Tuning a minibinder against a four helix bundle protein

The binder covers a long helical face of a four helix bundle protein from Coriobacteriia, a surface that mixes hydrophobic and charged side chains. It has 71 residues, forming a highly charged N-terminal loop and two helices. All structures and outcomes here are computed from modelled interfaces, not measured.

Target sequence: MSVPKRLRKKSRLEVFRDSADLAEYVLKITSNEKVFKPEHRVVTEKIISATLDASRFIWCANEIRIRKDDPELYLERRRLQDMAMTALREQLYLIDLAWDVMHLSERRAKYWIGKVVDLRAKVDSWRESDVRRYGRL

Starting binder: KKRKRRDDDDDDFDSDEDDEEFAALLAEFQAALREALYNLATGDTPGYRKSLAKFEKAFAKLIAFVDRLRQ

Co-folded model of the target and the binder:
């Protein structure tokens, strides 16, 4: 029927693990000064900022504990999950910019895009799980 | 039963110690990432390198914690 509590916690932990992994990758790849040169620092800052925002929204969503007697908690957690997915979409735009105008290689761009898309899909799955469990509050 | 499972929105860890450790690890991770952004934005290259080292340590601790609980 429903997923056991231990497996639900494990799935949510995967969102946080993937968020951390993405941030580590972002800091590694933006340290390549052949692509992310000083004259491109604003783009580098925006990429890191979008990563921080996504991680922050995921964290804030997790801090909300939904109660049936307060449907606003569900709506707030859902809003934060949506904001995280929006921050991840912004990062996709910035990767495309780095690919198009900063000589980021196709192989690296596709790998990086894959990480962002995979994390965004996991956040969306978490959001949909909340919709199924609390969407009629 | 679905009624029981639907009402079980206890996403908390198995103990208060796990909840506290997770919150502390996330805070350290977030602080290190924010510090890296600050140092990059202000042009502090030595500080940026230090914040990257702090981030890698926070990252390793968070991953180890998550991996222990995923078993």
């Amino acid at each position: 029927m429903s997923v056991p509590k231990r497996l639900r916690k494990k799935s949510r932990l995967e969102v946080f693990r993937d968020s951390a992994d993405l941030a580590e990758y972002v800091l590694k790849i933006t340290s390549n000064e052949k692509v992310f040169k000083p004259e491109h620092r604003v783009v580098t800052e925006k990429i890191i900022s979008a990563t921080l925002d996504a991680s922050r929204f995921i964290w804030c969503a997790n801090e909300i504990r939904i109660r049936k007697d307060d449907p606003e908690l569900y709506l707030e957690r859902r809003r934060l999950q949506d904001m995280a997915m929006t921050a991840l979409r912004e990062q996709l735009y910035l990767i495309d910019l780095a690919w198009d105008v900063m000589h980021l290689s196709e192989r690296r761009a596709k790998y990086w895009i894959g990480k962002v898309v995979d994390l965004r899909a996991k956040v969306d799955s978490w959001r949909e799980s909340d919709v199924r469990r609390y969407g009629r509050l | 039963k679905k009624r029981k499972r639907r009402d079980d929105d206890d996403d908390d860890f198995d103990s208060d110690e796990d909840d506290e450790e997770f919150a502390a690890l996330l805070a350290e991770f977030q602080a290190a990432l924010r510090e890296a952004l600050y140092n990059l934005a202000t042009g502090d290259t030595p500080g940026y390198r230090k914040s990257l080292a702090k981030f890698e340590k926070a990252f390793a601790k968070l991953i180890a914690f998550v991996d222990r609980l995923r078993q």

Changes are always in the binder, and the starting design is the first running best.

Predicted affinity after D10→W and D67→Y stands far below that of the running best. Loop residue D10 only grazes target K5, while D67 in helix 2 forms a salt bridge with target R17. Removing acids from a basic neighbourhood may be costly, but the variant cannot be placed reliably enough to tell.

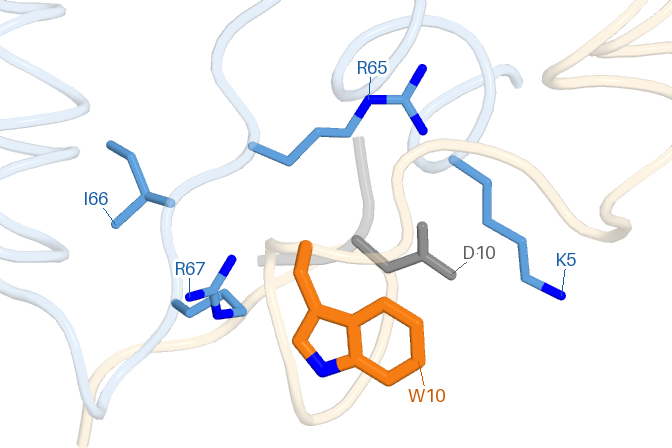
D10→W near target K5, R65, I66 and R67, with the old side chain gray, the new one orange and target residues blue. Only one of the repeated predictions is pictured each time, with dashes for its possible hydrogen bonds; only those that persist from model to model count as bonds in the text.

The variant with L26→E and A41→V, both in helix 1, is predicted to bind far worse. L26 rests against target F16 and W59, whereas A41 only skims target R41 and E45. No dependable pose emerges, though forcing a carboxylate against aromatic rings is a plausible cause.

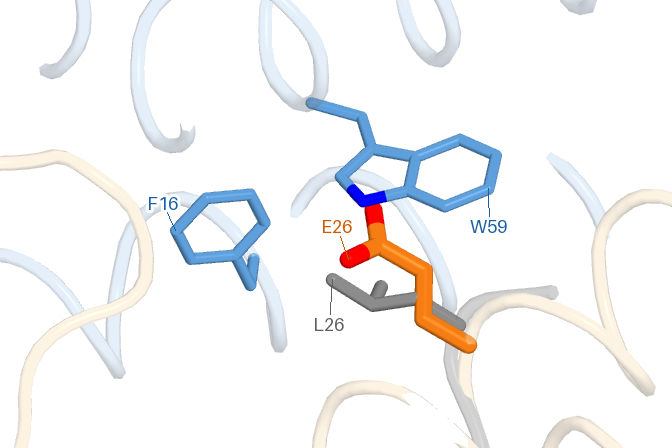
L26→E beside target F16 and W59, with the variant overlaid on the earlier pose.

With R5→I and Q30→V, modelled binding is roughly preserved. Loop position 5 has no lasting contact either way. In helix 1, valine gives up the hydrogen bonds from Q30 to target S55 but touches both S55 and W59, so nonpolar contact may compensate. The starting design stays.

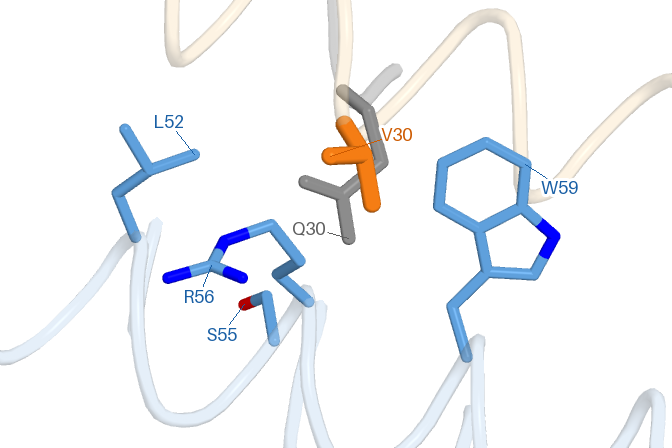
Q30→V among target L52, S55, R56 and W59.

Together, L26→M and F29→L in helix 1 greatly increase predicted affinity. M26 keeps target W59 but loses F16, and L29 only brushes target A20, where F29 met both A20 and A23. These local losses don't explain the gain. Smaller or more flexible side chains may let the helices settle differently, since binder T45 now hydrogen bonds to target E33 and binder Y48 reaches target L27 and T30. This becomes the running best.

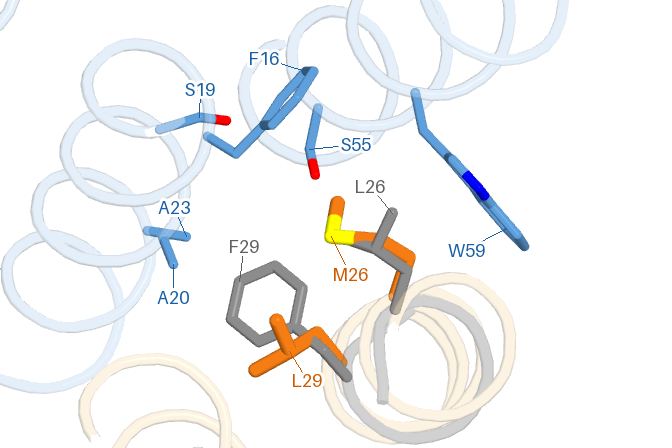
L26→M and F29→L facing target F16, A20, A23 and W59.

Computed affinity after A27→F and R34→Q in helix 1 falls far below the running best. A27 touches target W59, but phenylalanine finds no stable contact, perhaps because it is too large to fit there. Q34 still lies against target L52, as the arginine did, though without the positive charge.

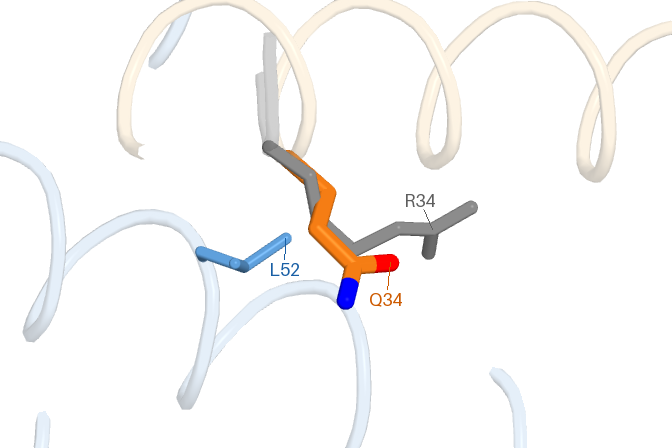
R34→Q next to target L52.

The R3→G and T45→R variant is predicted to bind about equally well. Loop position 3 stays free of the target. In helix 2, R45 replaces the hydrogen bond to target E33 with a salt bridge, which may gain little while exposed to water. Neither change is kept.

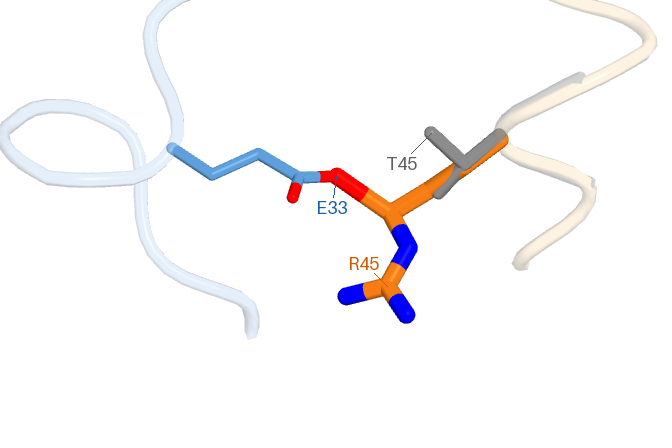
T45→R next to target E33.

With M26→I and A41→K, predicted binding is enhanced. The branched I26 touches target F16 as well as W59, and binder F22 and A23 also meet W59, suggesting a snugger hydrophobic cluster. K41 lies along target E45, which alanine hardly reached, and has a complementary charge. Either could contribute, and both enter the running best.

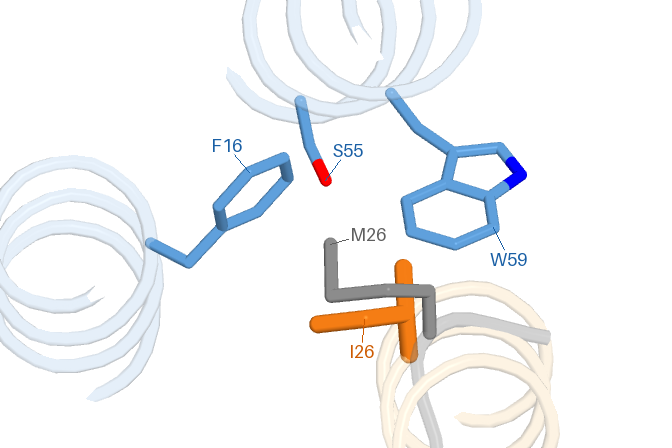
M26→I beside target F16, S55 and W59.

The changes L37→H and F59→L decrease predicted affinity. In helix 1, H37 keeps the leucine's contacts with target E45, I48 and S49, and adds L52 and a hydrogen bond to E45. In helix 2, L59 retains target A20 and E24 but loses D21. The smaller footprint at 59, or the cost of burying a polar ring at 37, may outweigh the additions.

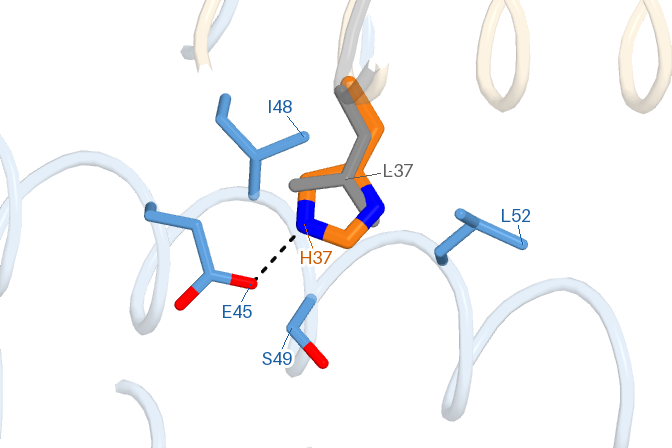
L37→H among target E45, I48, S49 and L52.

Modelled affinity after D12→L and V66→L stands above that of the running best. Loop residue 12 trades a salt bridge with target R65 for contact with target K9, R12 and L13, whose long carbon chains suit leucine. In helix 2, V66 has by now lost touch with the target, and the longer L66 reaches target L13 and R17. Covering L13 from both sides probably helps, and this is the new running best.

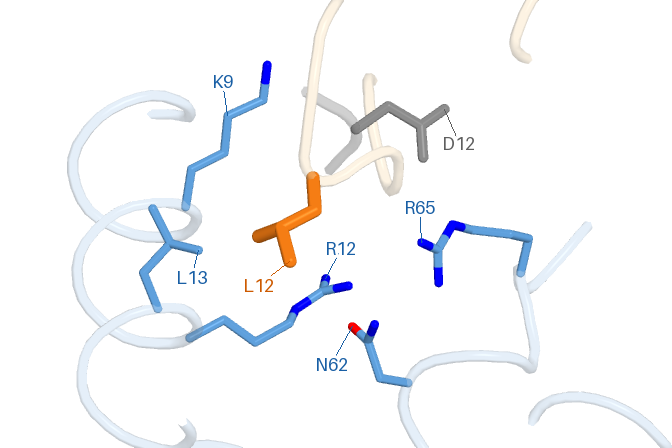
D12→L among target K9, R12, L13, N62 and R65.

The L12→F and A23→V variant is predicted to bind worse. F12 gains target F16 and N62 but leaves K9, and binder D10 loses its backbone hydrogen bond to target R12. V23 in helix 1 hardly meets target W59, which alanine touched, and binder F22 loses W59 too. Extra bulk at either site may displace its neighbours.

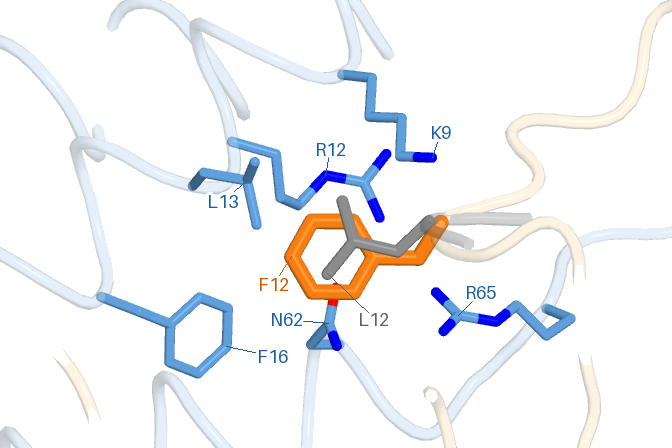
L12→F among target K9, R12, L13, F16 and N62.

With A58→V and R70→M in helix 2, computed binding is essentially unchanged. Position 58 stays off the interface. R70 has no persistent contact at this stage, while methionine reaches target K10, L13 and E14. Binder L12 and F22 each give up some contact, possibly cancelling that gain, and the running best stands.

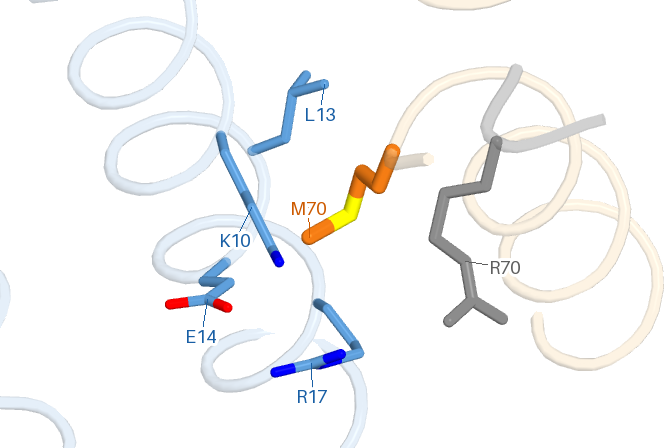
R70→M near target K10, L13, E14 and R17, with the old binder overlaid on the new pose.

The pair L12→Y and L52→F sharply decreases predicted affinity. Y12 hydrogen bonds to target N62 but abandons target K9 and L13, and binder D10 and D14 lose polar links to target R12 and K9. Again, a ring seems to fit this loop poorly. Binder F52 in helix 2 adds target E24 to the leucine's contacts with L27 and K28, but its share of the loss is unknown.

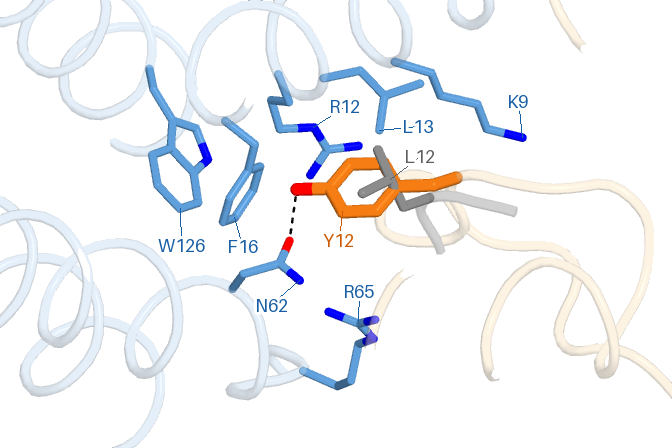
L12→Y among target K9, R12, L13, F16 and N62.

Predicted affinity after L37→Q and L62→F is about level with the running best. Q37 keeps target I48 and hydrogen bonds to S49 but loses E45, so this site can evidently hold a polar side chain. In helix 2, F62 settles against target F16, which leucine only grazed. The effects may offset each other, and neither change is kept.

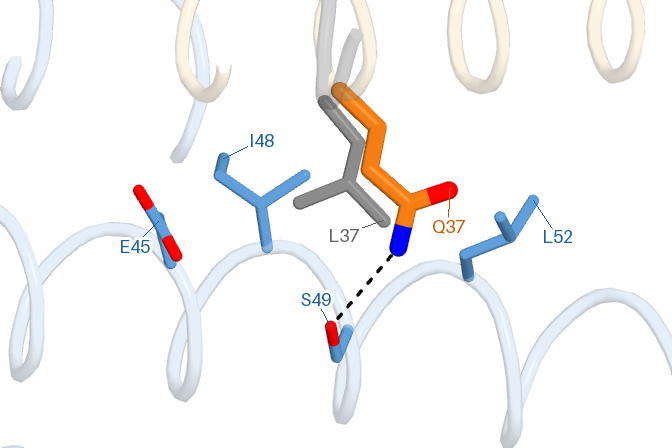
L37→Q among target E45, I48, S49 and L52.

The Q30→K and F55→M variant is predicted to bind worse. K30 exchanges hydrogen bonds to target S55 for contact with target W59 and a salt bridge to E63. Binder F55 in helix 2 spans target A20, A23, E24 and L27, whereas methionine meets target L52 instead. The whole pose shifts, perhaps because the broad ring held it in register.

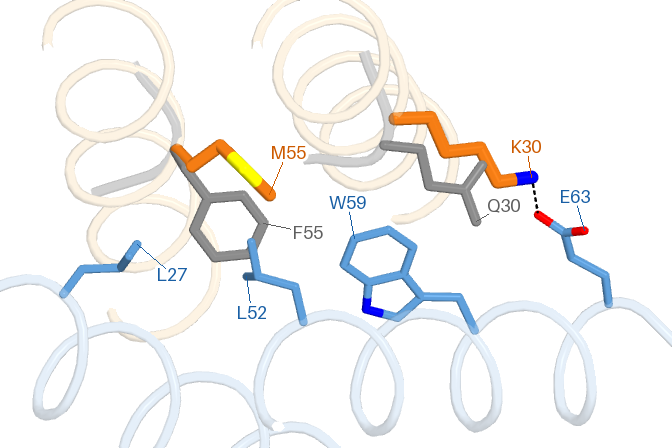
F55→M and Q30→K with target L27, L52, W59 and E63, the old binder overlaid on the new pose.

With D7→N and L62→N, modelled binding is about preserved. Loop residue D7 leans on target I66, while asparagine hydrogen bonds to that residue's backbone and to target Y134. Position 62 remains marginal, just brushing target A20. Binder F22, T45 and Y48 lose contacts, which may balance the new bonds, and the running best stays.

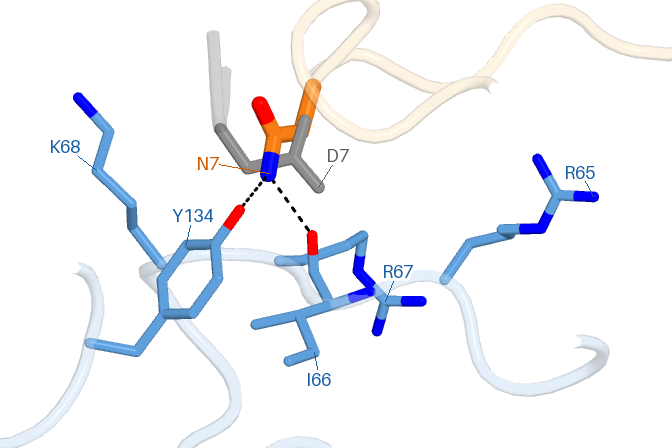
D7→N near target I66, R67, K68 and Y134.

Combining F22→M and F59→L greatly decreases predicted affinity. F22 in helix 1 bridges target L13, F16 and W59, but methionine holds only W59. L59 again loses target D21. Both changes replace a broad ring with a side chain that covers less surface, a likely reason for the drop.

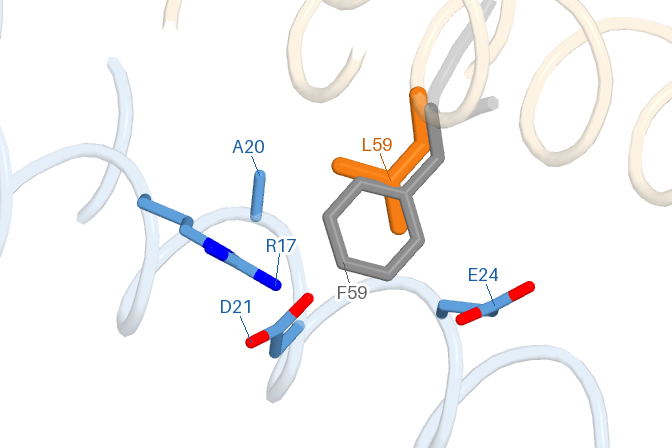
F59→L facing target R17, A20, D21 and E24.

Computed affinity after D10→W and F22→W stands below that of the running best. D10 now forms salt bridges with target R12 and R77 and a hydrogen bond to the backbone of target I66, while tryptophan merely skims target R65. Binder D9 takes over similar interactions, suggesting that this spot favors an acid. W22 keeps target L13 and F16 but loses W59, so a larger ring brings no extra coverage.

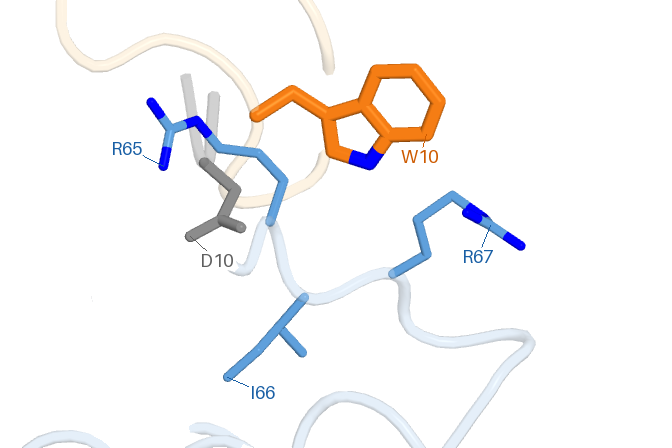
D10→W near target R65, I66 and R67, with the old binder overlaid on the new pose.

The F22→R and L66→K variant is predicted to bind far worse. Both original side chains cover target L13, with F22 also on F16 and W59, and L66 on R17. The variant has no trustworthy pose, but positive charges would plausibly clash with a hydrophobic patch rimmed by arginines.

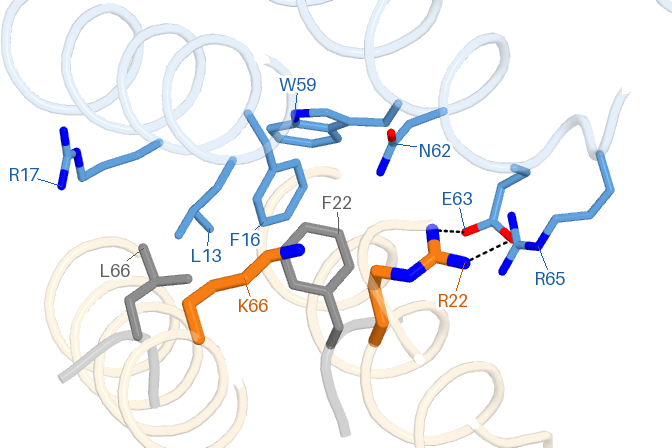
F22→R and L66→K near target L13, F16, R17 and W59.

The best design overall carries D12→L, L26→I, F29→L, A41→K and V66→L. It is predicted to bind far better than the start, with a confidently modelled interface.

Final binder: KKRKRRDDDDDLFDSDEDDEEFAALIAELQAALREALYNLKTGDTPGYRKSLAKFEKAFAKLIAFLDRLRQ

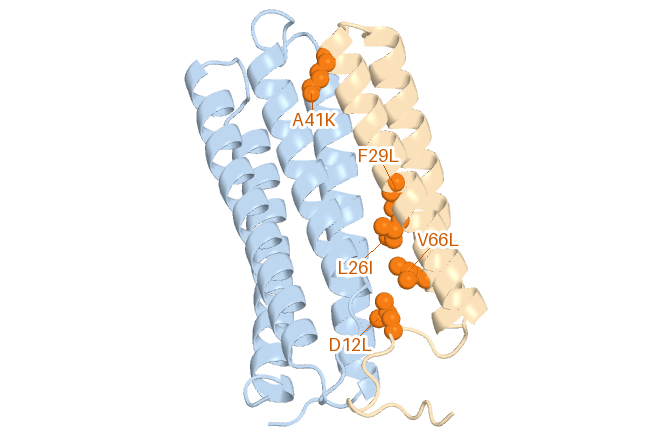
The final complex, with the target pale blue, the binder pale orange and the side chains that differ from the start as orange spheres.

Because changes came in pairs, preferences at single positions are inferences. The predictions favor hydrophobic cover over target L13, F16 and W59, supplied by binder F22, I26 and leucines at 12 and 66, with small alanines at 23 and 27. They also favor binder F55 and F59 across the target helix from A20 to L27, and leucine over phenylalanine at binder position 29. Binder L33 and L37 extend the nonpolar contact to target L52 and I48, although 37 tolerates glutamine.

Around that core, the models favor an acid near binder position 10 for target R12 and R77, with binder Q30 meeting target S55, K41 beside target E45, and T45 and Y48 bonding to target E33 and T30. They disfavor charges at binder positions 22, 26 and 66, rings at 12, extra bulk at 23 and 27, and loss of the phenylalanines at 22, 55 and 59. New contacts at the edges bring little predicted benefit when core contacts loosen in exchange.